Scientist: The target is a DUF1836 domain-containing protein from an unclassified Lactobacillus: MSLPTWDELPNFDLYMDQIVTVVNDSTNPWGGEITSSMVNNYVKHKLLDSPQKKKYNRVHVAQLIFINLMKEIFSLDEIISLKEQFLVDSKIEDRYNGFIKIFNEQLVNSSDDVNDNLSDIFGQLSSVLIAKRQIKNLLQEPDLDS

The starting design is a 74-residue minibinder: MKKRKVTKKELIEVAAKAVKSGEFPISADTTAKEARKALYKAIRKEYGEPEDTPELRILVAAIIPMAFFFFGPS

Here is the predicted structure of the unmutated complex.
Amino acid sequence: MSLPTWDELPNFDLYMDQIVTVVNDSTNPWGGEITSSMVNNYVKHKLLDSPQKKKYNRVHVAQLIFINLMKEIFSLDEIISLKEQFLVDSKIEDRYNGFIKIFNEQLVNSSDDVNDNLSDIFGQLSSVLIAKRQIKNLLQEPDLDS
Amino acid sequence: MKKRKVTKKELIEVAAKAVKSGEFPISADTTAKEARKALYKAIRKEYGEPEDTPELRILVAAIIPMAFFFFGPS
């Protein structure tokens, strides 16, 4: 199981309910559930690009996958601060694929080499995200659009 | 020599500084292992030897892909 690459993302426009479904499905089991209210909040804080005529595209999907995973470890304010400090003008496709490559490398290496502490460290993020999702499910937290 | 606990804020600051200086490489060829080693080197330079905790390991594992998303390959 791995996160989708840029080329695996939908290459057609989506309405709000569709992008929420796509992102939640793509980030399961690592991400929490996002809602339309959260998407609107991310646009308001300029963490997510504004939609065009209420339609979202592959850029928005990539941004939301990133936000949904990182918000489990960092607060929204911390993510915004990092964006402001790192601000670069490069193609979202290259940035997203770089993020995905690193994240998926951490998934593959989680248990491959007991004698290599570096491999063990990369597996810990995935394990924490999965455990957090499982605990949330056991507590039966409300999920209106899963 | 005492190891210190590195906070989330401190980790964010050193990562950003190291990317800007080129000490934390963000290129298409950079592996997760190489990025992790560079980030720990930057932490040690700025704050001294960090206490090795599960929390730090998780934060390091999260901030590396985040840096690729915001900086991207140059």
């Amino acid at each position: 199981m791995s996160l989708p690459t840029w080329d695996e993302l939908p290459n057609f426009d989506l309405y709000m309910d569709q992008i929420v479904t796509v992102v939640n499905d793509s980030t399961n089991p690592w991400g929490g559930e996002i809602t339309s209210s959260m998407v609107n909040n991310y646009v308001k804080h300029k963490l997510l690009d504004s939609p065009q005529k209420k339609k979202y595209n592959r850029v928005h999907v990539a941004q939301l996958i990133f936000i949904n995973l990182m918000k489990e470890i960092f607060s929204l304010d911390e993510i915004i601060s990092l964006k402001e400090q790192f601000l670069v003008d490069s193609k979202i496709e290259d940035r997203y694929n770089g993020f995905i490559k690193i994240f998926n490398e951490q998934l593959v290496n989680s248990s491959d080499d007991v004698n290599d502490n570096l491999s063990d460290i990369f597996g810990q993020l995935s394990s924490v995200l999965i455990a957090k999702r499982q605990i949330k499910n056991l507590l039966q937290e409300p999920d209106l659009d899963s | 020599m005492k190891k210190r606990k590195v906070t989330k804020k401190e980790l964010i600051e050193v990562a950003a500084k190291a990317v800007k200086s080129g000490e934390f490489p963000i290129s298409a060829d950079t592996t997760a292992k190489e990025a992790r080693k560079a980030l720990y080197k930057a932490i040690r330079k700025e704050y001294g030897e960090p206490e090795d905790t599960p929390e730090l390991r998780i934060l390091v594992a999260a901030i590396i892909p985040m840096a690729f998303f915001f900086f991207g390959p140059s």

Where do they meet?

Colleague: On a mostly helical, hydrophobic face of the target. The binder's third helix lays P65, M66, F68, F69 and F70 against a surface that includes target F66, L82, F99 and I102. Its first helix reaches target F74, E78 and F86, and its second reaches L118, I121 and F122. The structures and binding effects here are all a model's informed guesses, not measurements.

Scientist: What does I58Q/F71A do?

Colleague: It comes out behind the start in the prediction. Binder position 58 trades its contact with target V128 for I121. A71 gains a backbone hydrogen bond to target S90 but gives up the ring's packing on F86. Other binder residues move onto F86, apparently without making up for the two hydrophobic side chains removed.

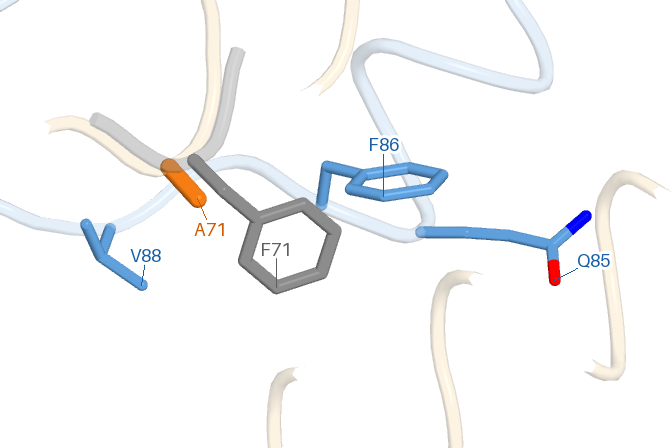
F71A near target Q85, F86 and V88, with the old side chain gray, the new one orange and target residues blue. In every panel, a dashed line is a polar contact in that particular model; the text follows the consensus of the predictions, so the two can differ.

Scientist: And A15G/F71M?

Colleague: This variant underperforms in silico. Binder M71 keeps target F86 and adds V88 and a backbone hydrogen bond to S90, so its contacts don't explain the decline. G15 only grazes F86, and glycine's flexibility may loosen the binder's first helix.

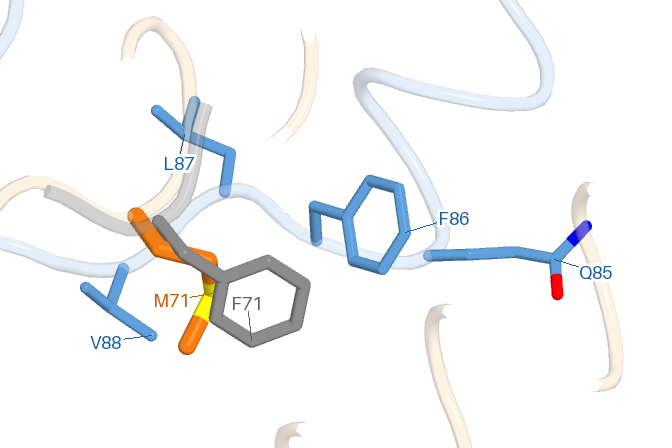
F71M beside target F86, L87 and V88.

Scientist: How does K33E/A62K fare?

Colleague: The modelled interface deteriorates sharply, with no reliable pose. Binder K33 forms a salt bridge with target D116, which glutamate would likely repel. Binder A62 fits against target I73 and F74, where lysine would put a long, charged chain into a hydrophobic spot. Either could be responsible.

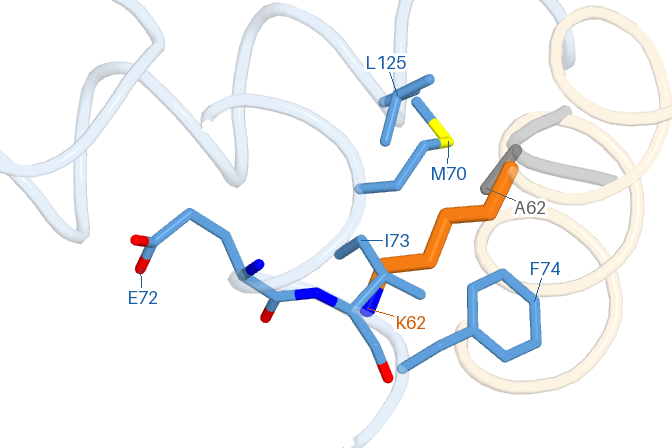
A62K laid onto the earlier pose, near target M70, I73 and F74.

Scientist: What about A15M/F69I?

Colleague: It comes out far behind in the prediction, and the binder cannot be placed confidently. Binder A15 has no steady target contact, whereas F69 nestles among target Q63, F66, I92, Y96 and F99. A shorter, branched isoleucine probably fills that aromatic pocket poorly, though M15 may contribute.

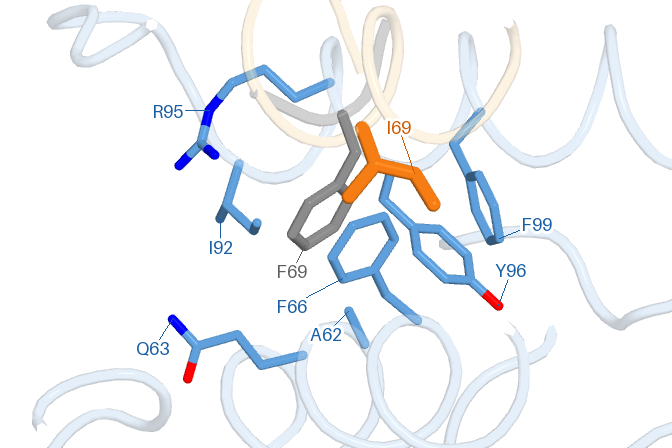
F69I laid onto the earlier pose, among target F66, I92, Y96 and F99.

Scientist: What happens with R36E/P73F?

Colleague: The modelled interface deteriorates. Binder R36 lies against target L118 and I121, while glutamate makes no lasting contact and may be unwelcome near target D116. In the binder's tail, position 73 moves from target D94 to G98. Binder R57 also leaves target I121, although I58 moves onto it.

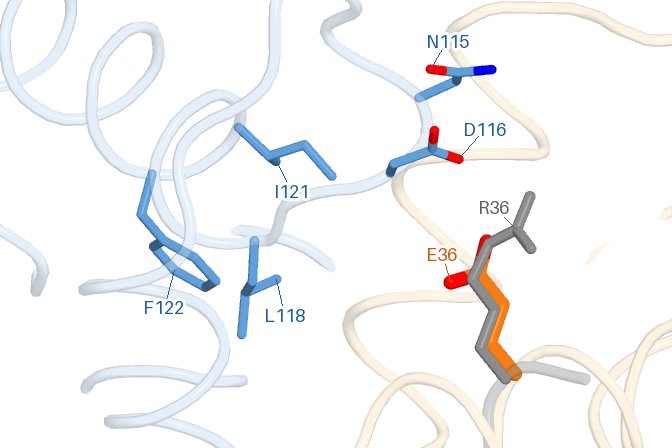
R36E near target D116, L118 and I121.

Scientist: And F68I/G72S?

Colleague: It underperforms badly in silico. Binder I68 still meets target G98 and I102, and S72, like the glycine, only skims the target. However, binder F69 loses target Q63 and P73 loses D94. Perhaps a flat ring covers the surface over G98, which has no side chain, better than isoleucine can.

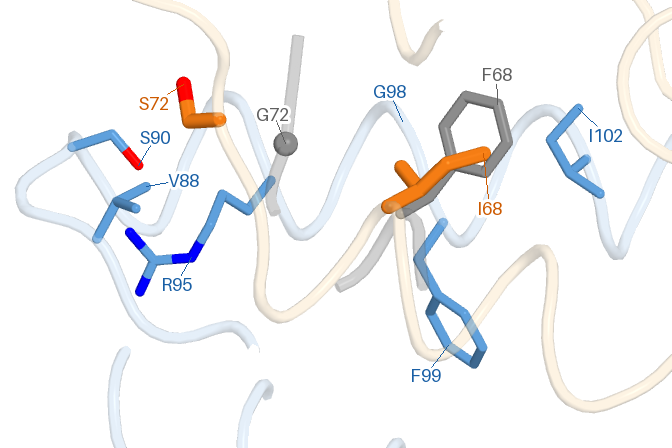
F68I/G72S with target S90, R95, G98 and I102.

Scientist: What does A28S/F68M give?

Colleague: A design far behind in the prediction. Binder loop position 28 just brushes target K101 before and after, and M68 retains G98 and I102, so the contacts don't explain the drop. Both variants lacking the F68 ring do poorly, which suggests its shape matters, although neither isolates it.

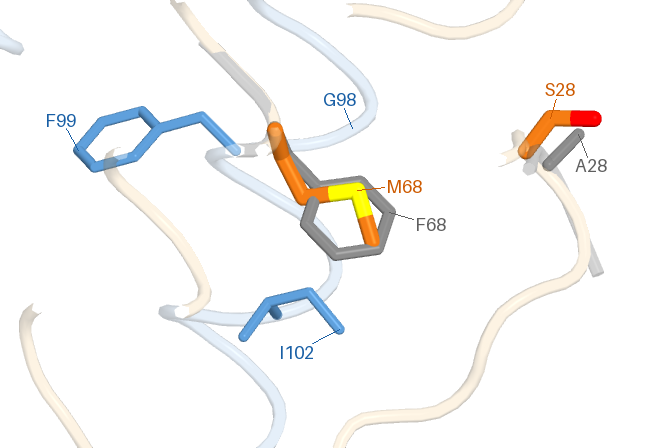
A28S/F68M, with target G98, F99 and I102 drawn.

Scientist: How about F69M/F70W?

Colleague: The modelled interface deteriorates severely, leaving no trustworthy pose. Methionine removes the ring from binder F69's pocket. Binder F70 sits against target F66, I79, L82 and K83, where tryptophan may be too large.

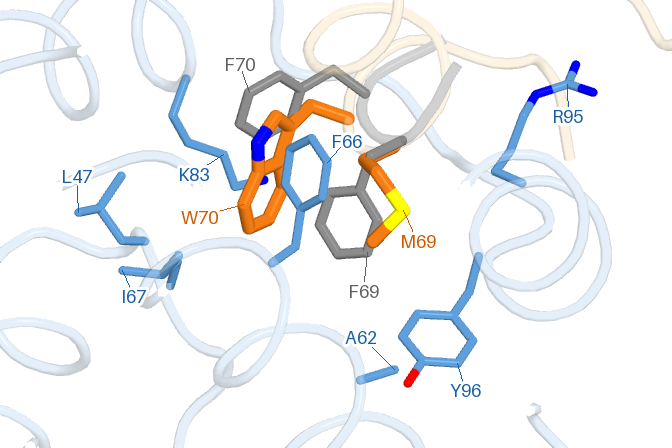
F69M/F70W near target F66, K83, R95 and Y96.

Scientist: And R36P/F69I?

Colleague: It falls far behind in the prediction, with no dependable placement. Proline lacks the backbone NH a helix needs and could distort the binder's second helix where it meets target L118 and I121. F69I also recurs with a different partner, strengthening the suspicion that the pocket needs its phenylalanine.

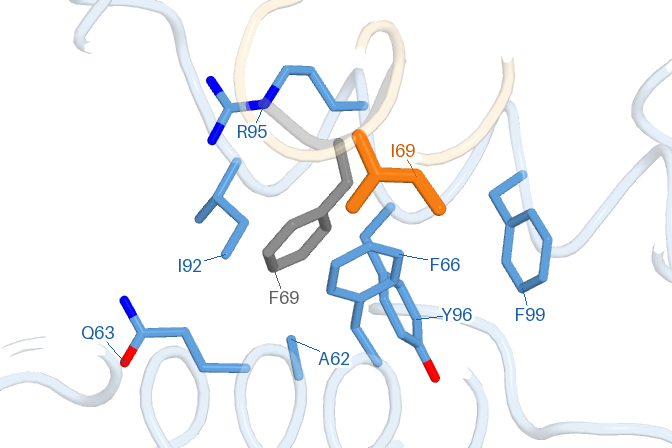
F69I among target Q63, F66, Y96 and F99.

Scientist: What does I63T/F71A do?

Colleague: It underperforms in silico. Binder position 63 is only lightly in touch with target F74 either way, though neighbouring A62 loses that contact. A71 merely brushes target F86. Binder V19 and A67 move onto F86, but seem an incomplete replacement for the ring.

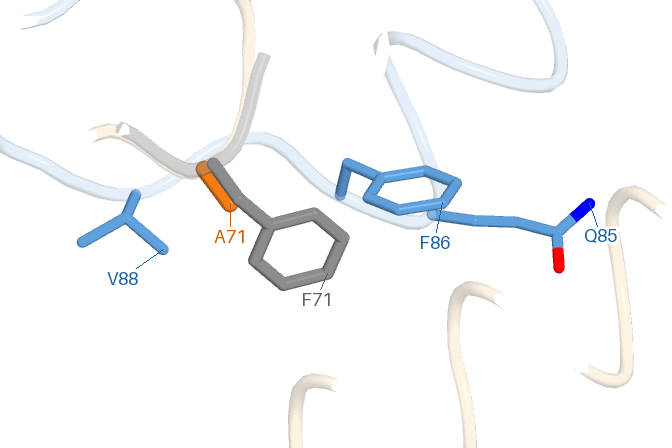
F71A beside target Q85, F86 and V88.

Scientist: What about A16K/F70P?

Colleague: The modelled interface deteriorates greatly, and the pose is uncertain. Lysine brings a charge where binder A16 touches target F86. Proline removes binder F70's packing on target F66 and L82 and may disrupt the main contact helix, making it the likelier cause.

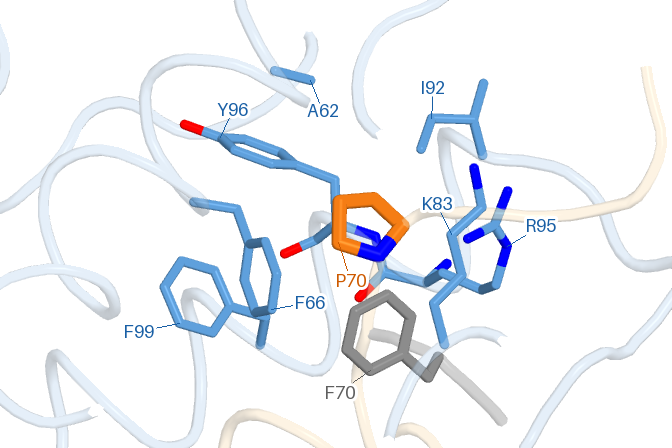
F70P laid onto the earlier pose, near target F66, K83 and R95.

Scientist: And I58Q/P73F?

Colleague: That pair comes out behind in the prediction. Binder Q58 loses target V128 and finds no steady replacement, plausibly because a polar amide suits that hydrophobic patch poorly. Binder F73 again exchanges target D94 for G98, and binder I12 loses target F74.

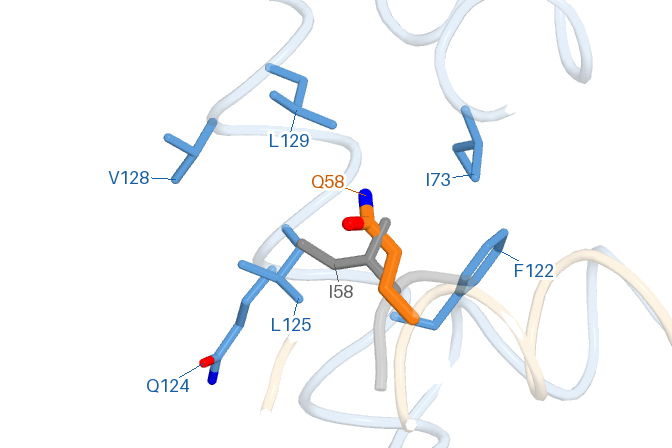
I58Q near target I73, L125 and V128.

Scientist: How does A15K/F71M do?

Colleague: It underperforms heavily in silico, with no convincing pose. F71M retains a pose when paired with A15G, so the difference points to the lysine. Binder A15 makes no steady contact but lies near target F86, perhaps with little room for a long, charged chain.

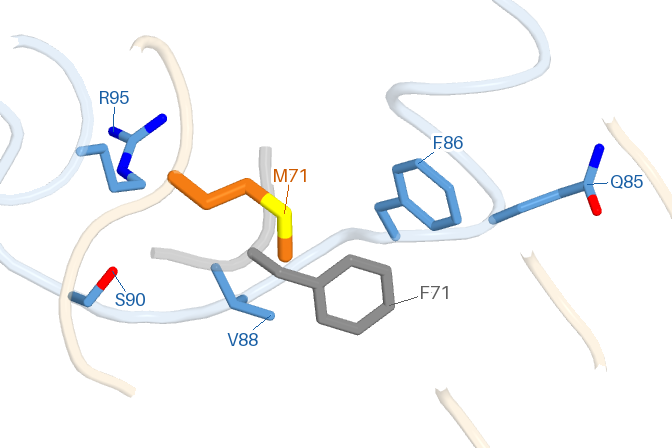
F71M laid onto the earlier pose, near target F86, V88 and S90.

Scientist: What happens with P65F/F70Y?

Colleague: The modelled interface deteriorates drastically, and the binder has no reliable position. Compact binder P65 rests on target F99 and I102, where phenylalanine could crowd the fit. Tyrosine adds a hydroxyl to binder F70's largely nonpolar site. The two effects can't be separated.

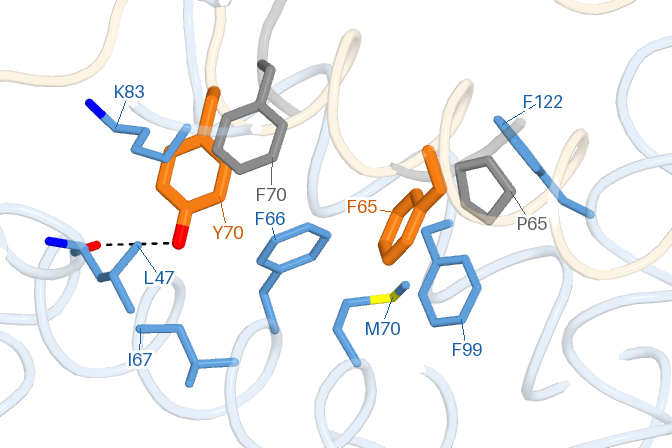
P65F/F70Y among target F66, M70, K83 and F99.

Scientist: And A16Y/R36S?

Colleague: It comes out ahead of the start in the prediction and becomes the best design so far. Binder Y16 keeps target F86, offering a broader surface than alanine. S36 only grazes target I121, but binder Y40 now packs there, perhaps using space the arginine vacates. Binder F70 trades target I79 for L87. Neither substitution can take sole credit.

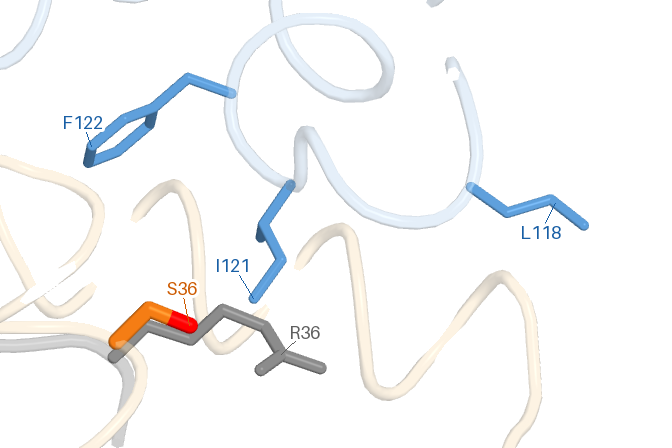
R36S near target L118, I121 and F122.

Scientist: Keeping those, what does I63V/I64N do?

Colleague: It greatly underperforms the best design so far in silico, and the pose shifts. Binder I63, which now packs on target F74, loses that contact as valine. Binder I64 lies against target I102 and F122, while asparagine just skims I102 and Q106. Binder A32, Y40 and R57 lose contacts too, suggesting these isoleucines help seat the surrounding structure.

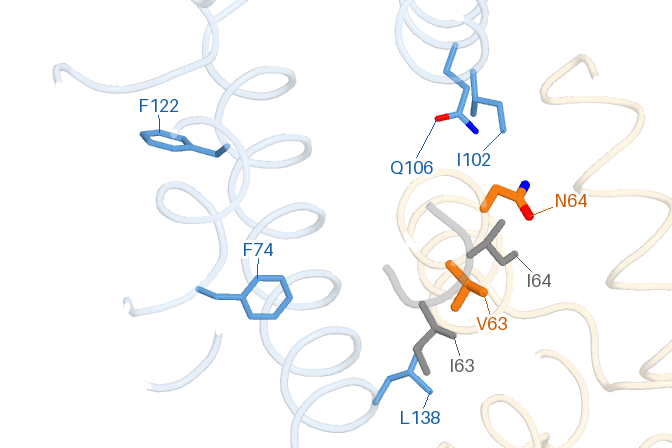
I63V/I64N with target F74, I102, Q106 and F122.

Scientist: What about Y16M/G72Y, on the same A16Y/R36S design?

Colleague: The modelled interface improves, and both substitutions are kept. Flexible binder M16 reaches target L82 as well as F86. Where binder G72 only brushes target R95, tyrosine lies across D94, R95 and G98, and its backbone hydrogen bonds to S90. Binder P73 loses target D94, but P65 gains F103. The added coverage probably helps, though neither change is isolated.

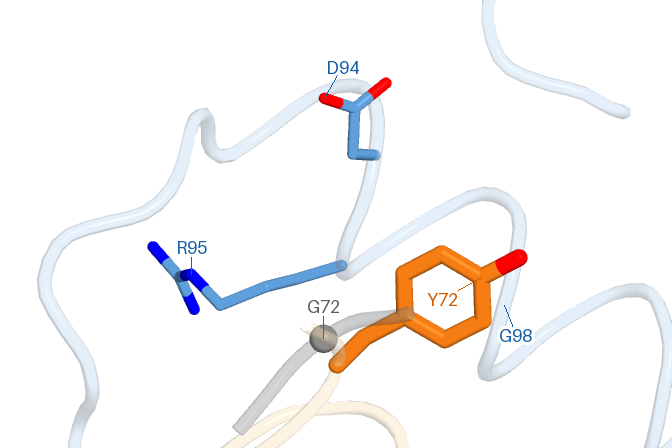
G72Y against target D94, R95 and G98.

Scientist: Which design is best overall?

Colleague: That one, A16M/R36S/G72Y relative to the start. It outperforms the start in silico and has a confidently predicted interface: MKKRKVTKKELIEVAMKAVKSGEFPISADTTAKEASKALYKAIRKEYGEPEDTPELRILVAAIIPMAFFFFYPS

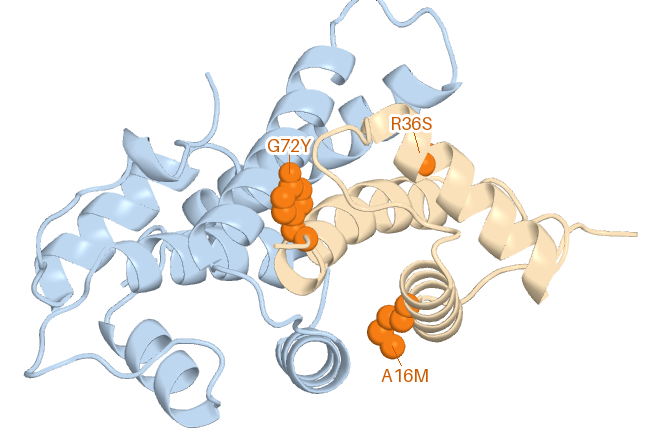
The final complex, with the target pale blue, the binder pale orange and side chains that differ from the start as orange spheres.

Scientist: So what does this target want from a binder?

Colleague: The predictions favor a closely fitted hydrophobic third helix. That means binder F69 in the pocket of target F66, Y96 and F99, F70 against L82 and K83, F68 over G98 and I102, and F71 on F86. Around these, they favor compact A62 and P65 and nonpolar I58, I63, I64 and M66.

At the edges, they favor a sizeable uncharged side chain at binder 16 against target F86, tyrosine at 72, and serine at 36 with Y40 covering target I121. Binder K8 retains its salt bridge with target E78.

They disfavor replacing the third helix's phenylalanines, putting lysine at binder 15, 16 or 62, placing glutamate at 33 or 36, and introducing proline at 36 or 70. Since substitutions come in pairs, each single-position preference remains an inference.